Designing a minibinder against a bacterial PIN domain nuclease

The binder covered a largely helical surface of a bacterial PIN domain nuclease, where aromatic and aliphatic side chains lay among charged and polar ones, with a few loop residues alongside.

Target sequence: MNFMNDNWFIDTNILIYAYDKEAGSKHQIAKEIITQCWEQRIGVISVQVLCEFFVRVTRVSSIIIDVEEAESIVHNLIMNWRVIYPDSILVMEAIQGWRKHQFSFWDAFIWASAKKARTQRLYSEDFQHKQIVEGVQFVNPFIAGNEGIICG

Starting binder, 93 residues: MTVEEVIEILKKLLSGELTKKSIREAQKKLRGVEITEKDVKKIKKALGELGFFVYGILAKKVDLFFISVHRYNPREEREEPVFTFPITFAEEQ

Modelled complex:
Amino acid sequence: MNFMNDNWFIDTNILIYAYDKEAGSKHQIAKEIITQCWEQRIGVISVQVLCEFFVRVTRVSSIIIDVEEAESIVHNLIMNWRVIYPDSILVMEAIQGWRKHQFSFWDAFIWASAKKARTQRLYSEDFQHKQIVEGVQFVNPFIAGNEGIICG
Amino acid sequence: MTVEEVIEILKKLLSGELTKKSIREAQKKLRGVEITEKDVKKIKKALGELGFFVYGILAKKVDLFFISVHRYNPREEREEPVFTFPITFAEEQ
């Protein structure tokens, strides 16, 4: 059951902040976003996000969570959230986004995944807050305070 | 709130029609309730007797914990989540 008007695509940096207790206010804000995703069953991520999350949180030089806990988190996200899988069409969308919209390529891949998912909001620190590109609105929750968390 | 009170709220919710309103009201009552591992087992047993599956979703180091209630959907031939709420996880002594 989905009780929200739209689904939220969650970029890697938001997911990392939710599990990084040393990130201060960004940690608290990201935790609330992830909690809303769980409660309202509106969270969407991609295979790319899951891979980037796992690698970054388990990096020995800056460990955030141990491997066993990180694996459990990834497993629970796969079992409960909508996961966007890459295909050849997504690659071509990412190339178009990179060319047309001046994203870095991997940011274009995240944007293309959010577009494929038909999510209206992409939560990320790395995009221009409130910009809308081909139906996807970027939300940087750390600039807007809690406006994006309250569901509009 | 005791685990018995949690179970009664869940049973009341799950015995009726799951609407946006009934789910939000139950989430409001249950959000952040203190739950031990023993409590998760009690909830699993009580709701299992009614045909529901219960999972504890625990990220202990950042206090990000949920209880997720699932039911079998015979049309889709798989479990589906029907109710999830955040908890405060407490370790047993």

All structures and mutation effects described here came from computation, and none from experiment. Each mutant was built on and compared with the reference, the best design up to that point.

1. Val62 to Ser, in a binder loop, had a positive predicted effect. Valine had rested against the target's Tyr19 and His27, with a backbone hydrogen bond to Lys31. Serine kept the Tyr19 contact while its backbone bonded to target Glu69, which binder residues 59 and 61 now also reached. The gain probably came from the loop settling toward Glu69. This mutant became the reference.

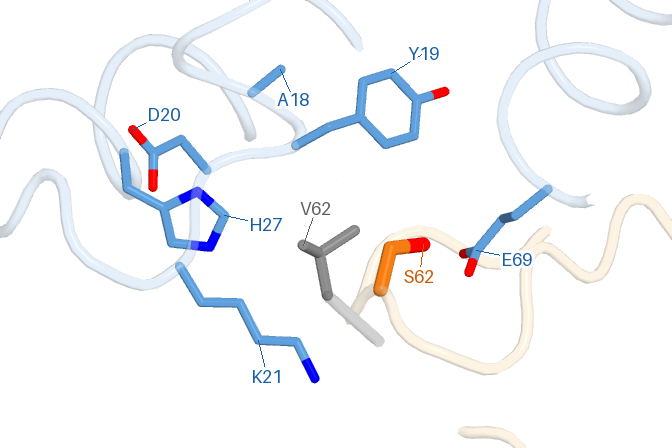
Val62 to Ser, with the old side chain gray, the new one orange and target residues, including Tyr19, His27 and Glu69, blue. These views use one predicted model apiece and draw its polar contacts as dashes; the text goes by what most predictions agree on, which may be fewer bonds.

2. With Gln27 to Glu, in the binder's second helix, computed binding went down. Glutamine had lain against target Glu39 and hydrogen-bonded to its backbone, whereas glutamate hardly reached it. Repulsion between the two acids was a likely cause, and Gln27 stayed.

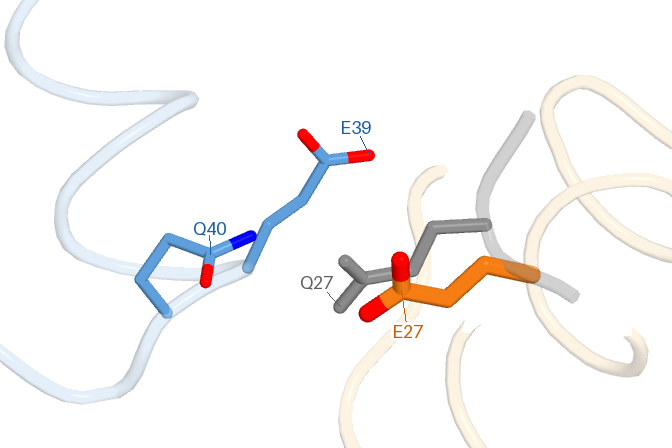
Gln27 to Glu beside target Glu39 and Gln40.

3. Pro81 to Ser, in the binder's third strand, left predicted binding about the same. Packing against target Arg41 gave way to a backbone hydrogen bond with that residue, apparently an even trade. Proline was retained.

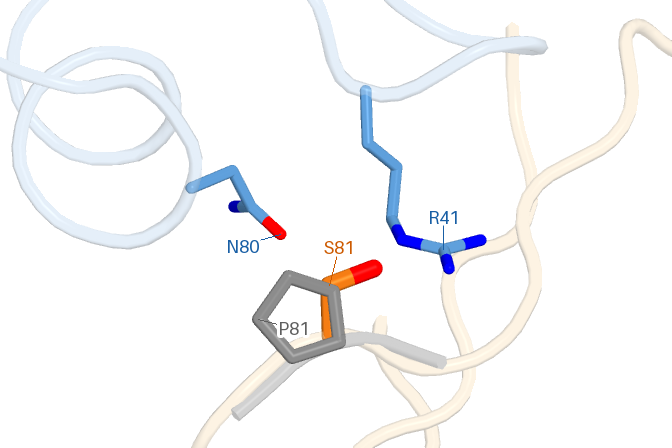
Pro81 to Ser with target Arg41 and Asn80.

4. Phe66 to Val, in the binder's second strand, was inferior by the score. The ring had covered target Thr35 and Trp38, but valine reached only Trp38, and binder Lys61 lost its salt bridge to target Asp66. This patch seemed to need a larger hydrophobic side chain, and Phe66 stayed.

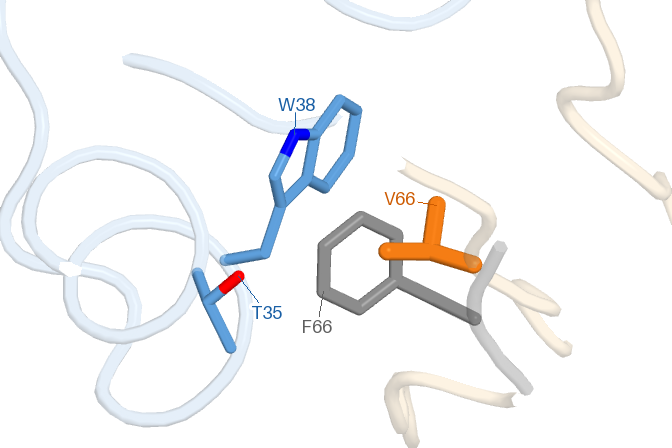
Phe66 to Val with target Thr35 and Trp38.

5. A mutant combining Ala59 to Leu in the first strand with Val82 to Ile in the third was predicted to bind more weakly. Leucine added target Tyr19 to alanine's contacts with Glu69 and Ile73, while position 82 lost its backbone hydrogen bond to target Arg41. That loss may have outweighed the extra packing, but the effects could not be separated. Both mutations were dropped.

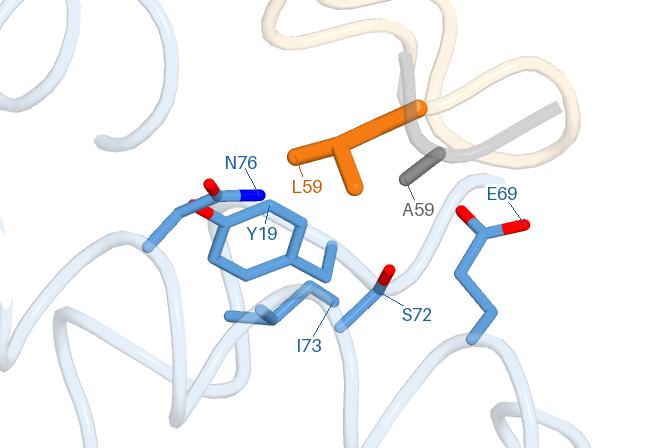
Ala59 to Leu among target Tyr19, Glu69 and Ile73.

6. Lys20 to Arg in the second helix, with Arg71 to Met in the second strand, had a neutral predicted effect. Neither original residue had a lasting target contact; the new arginine only grazed target Phe3, and methionine found no steady partner. Neither was kept.

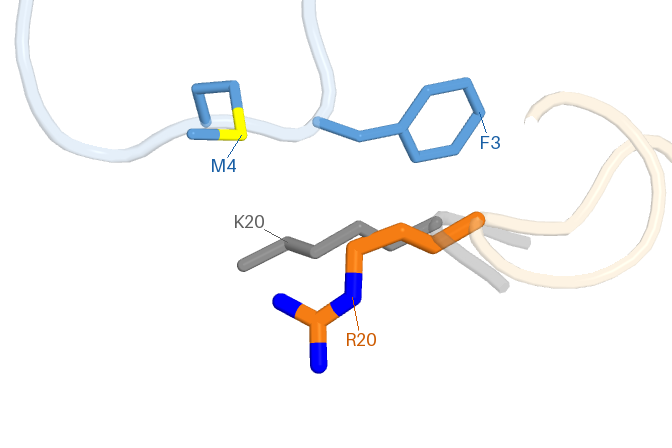
Lys20 to Arg near target Phe3 and Met4.

7. Ala59 to Val and Leu64 to Phe, in the first and second strands, together had a negative predicted effect. Valine met target Glu69 and Ile73 as alanine had, and phenylalanine occupied leucine's site among target Ala18, Tyr19, Lys31 and Ile34. These unchanged contacts did not explain the decline. The reference stood.

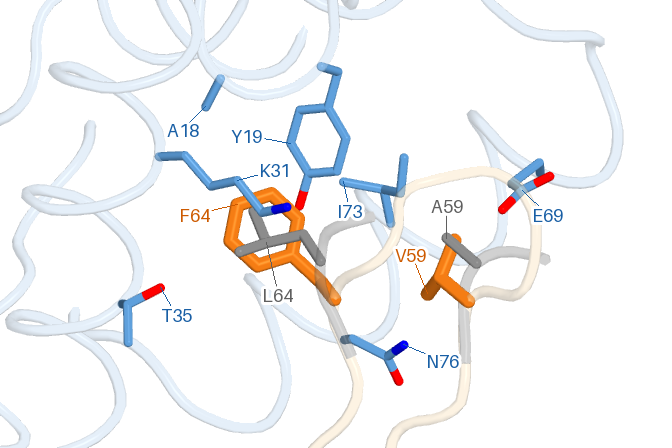
Leu64 to Phe and Ala59 to Val, with target residues including Tyr19, Lys31, Glu69 and Ile73.

8. With Ile23 to Val in the second helix and Ala59 to His in the first strand, computed binding went up. Position 23 lost a marginal contact with target Arg41. Histidine stayed against target Ile73 and exchanged packing on Glu69 for a hydrogen bond to Asn76, while binder Ser62 gained a hydrogen bond to target Glu69. A ring able both to pack and to bond plausibly suited this partly polar site, though neither mutation was tested alone. Both were carried forward.

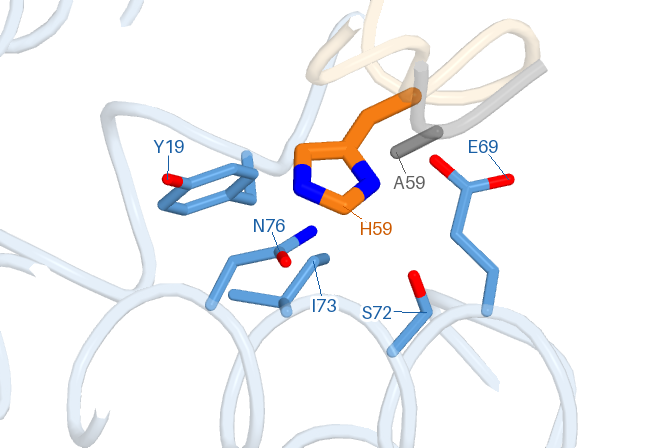
Ala59 to His with target Glu69, Ile73 and Asn76.

9. Lys21 to Glu, in the second helix, was level with the reference by the score. Neither side chain held on to the target, which probably explained why reversing the charge mattered so little. Lysine remained.

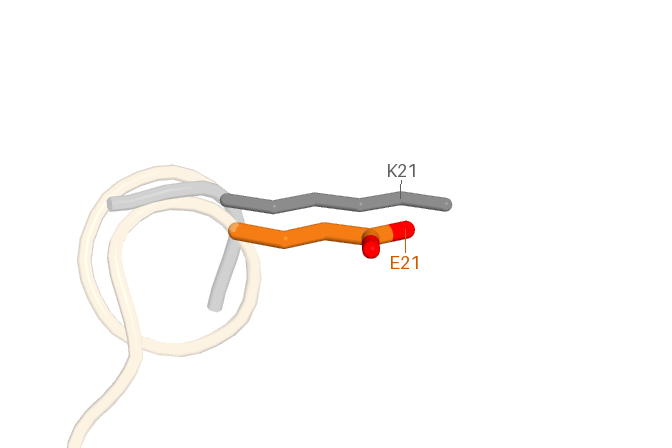
Lys21 to Glu, with no target residue close enough to draw.

10. Gln27 to Asn, in the same helix, left computed binding essentially unchanged and was not adopted. The shorter amide still lay against target Glu39 but lost the hydrogen bonds to its backbone and to target Gln40. Those bonds thus seemed dispensable, pointing to charge as the trouble with glutamate earlier.

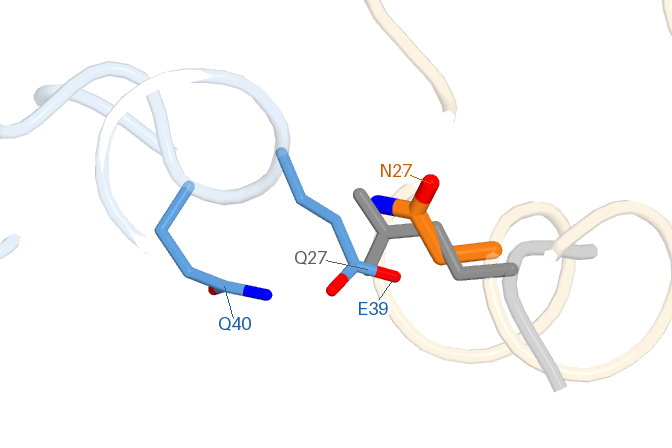
Gln27 to Asn beside target Glu39 and Gln40.

11. Arg31 to Phe in a loop, with Val82 to Ala in the third strand, had a strongly negative predicted effect. Arginine had formed a salt bridge with target Glu39, and the valine backbone had bonded to target Arg41. The mutant could not be placed reliably on the target, so its contacts were unknown. Losing the charge pair was a plausible cause, although alanine could have contributed. Both mutations were discarded.

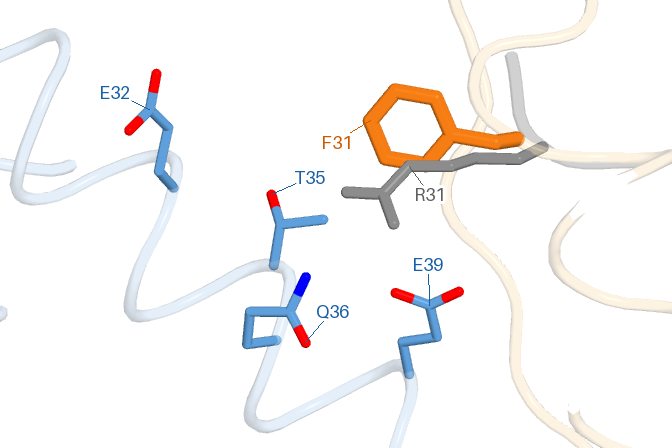
Arg31 to Phe with target Glu32, Thr35, Gln36 and Glu39.

12. For Lys60 to Pro, in a binder loop, the predicted effect was negligible. Lysine had only brushed target Lys21 and Glu69, and proline brushed Glu69 alone. The loop apparently tolerated the more rigid residue, but the reference was unchanged.

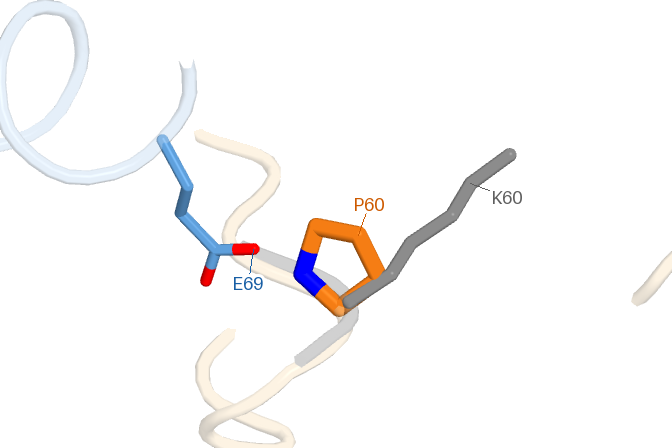
Lys60 to Pro near target Glu69.

13. The mutant with His59 to Arg in the first strand and Lys61 to Leu in the following loop was predicted to bind far more weakly. Histidine had engaged target Ile73 and Asn76; lysine had made a salt bridge to target Asp66 and backbone hydrogen bonds to Lys21 and Glu69. No trustworthy bound arrangement emerged, so disruption at either site remained a conjecture. Neither mutation was kept.

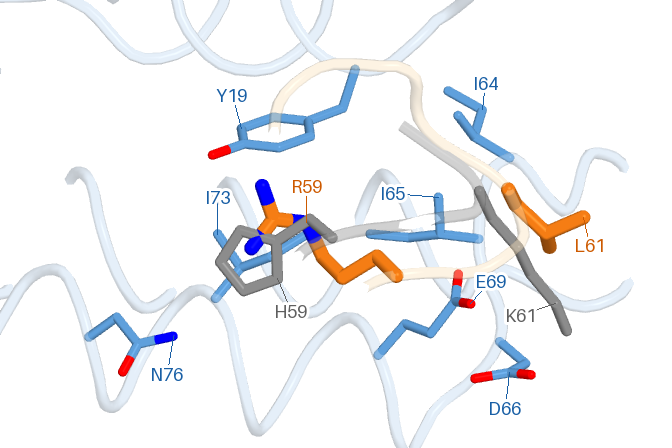
His59 to Arg and Lys61 to Leu, with target residues including Asp66, Glu69, Ile73 and Asn76.

14. His70 to Asn, in the second strand, sent computed binding down. Histidine had hydrogen-bonded to target Asn80, whereas asparagine made no stable contact, perhaps because it was too short. His70 stayed.

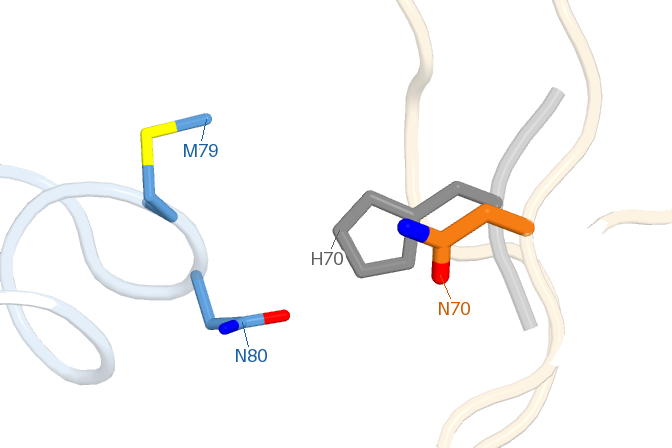
His70 to Asn with target Met79 and Asn80.

15. Ser68 to Ala, also in the second strand, was superior by the score. Serine had hydrogen-bonded to target Asn80, which alanine scarcely touched, so the contacts did not account for the gain. Possibly the bond had not repaid the cost of stripping water from the hydroxyl. This mutant became the reference.

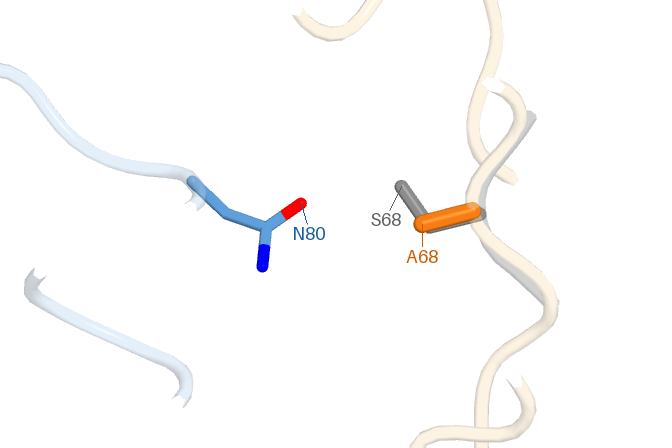
Ser68 to Ala beside target Asn80.

16. Ser62 to Trp in the loop, with Val82 to Ile in the third strand, was predicted to bind about as tightly as the reference. Tryptophan gave up serine's hydrogen bonds to target Glu69, formed others with Tyr19 and Lys31, and spread over Tyr19, Lys21, Ile65, Glu69 and Ile73. Binder Lys61 moved its salt bridge from target Asp66 to Glu69, and isoleucine kept the backbone bond to target Arg41. Gains and losses seemed to cancel, and the pair was not adopted.

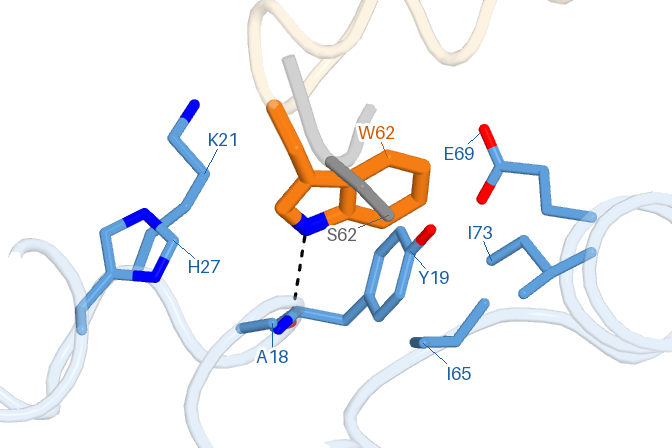
Ser62 to Trp among target Tyr19, Lys21, Ile65, Glu69 and Ile73.

The best design was mutant 15, carrying Ile23 to Val, Ala59 to His, Val62 to Ser and Ser68 to Ala. It was far superior to the start by the score, and its interface was modelled with confidence.

Final sequence: MTVEEVIEILKKLLSGELTKKSVREAQKKLRGVEITEKDVKKIKKALGELGFFVYGILHKKSDLFFIAVHRYNPREEREEPVFTFPITFAEEQ

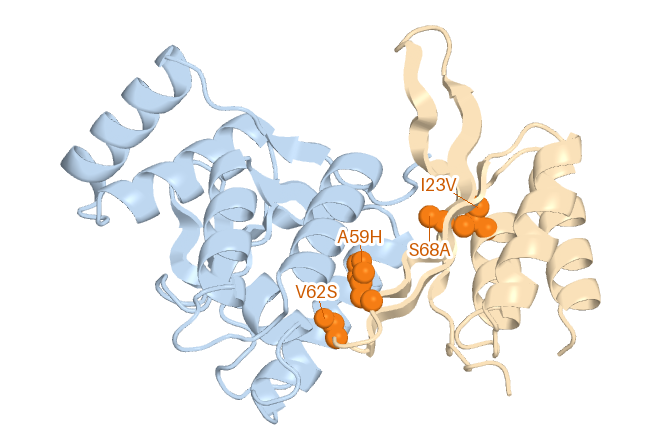
The final complex, with the target pale blue, the binder pale orange and side chains that differ from the start as orange spheres.

On this target, the predictions favored hydrophobic cover of Thr35 and Trp38, supplied by a large ring at binder position 66 together with Ile57, Thr84 and Pro86, while binder Leu64 lay against target Tyr19. Around this core they favored positive side chains at binder positions 31 and 61, facing target Glu39 and Asp66, and histidines at 59 and 70, bonding to target Asn76 and Asn80. The evidence for positions 31, 59, 61 and 64 came only from paired mutations. Serine was preferred to valine at binder position 62, alanine to serine at 68, and a neutral amide to an acid at 27. The predictions argued against placing negative charge beside target Glu39, shortening binder Phe66 or His70, and replacing the salt-bridging residues with hydrophobic ones, and they gave no reason to add bulk merely to gain contacts.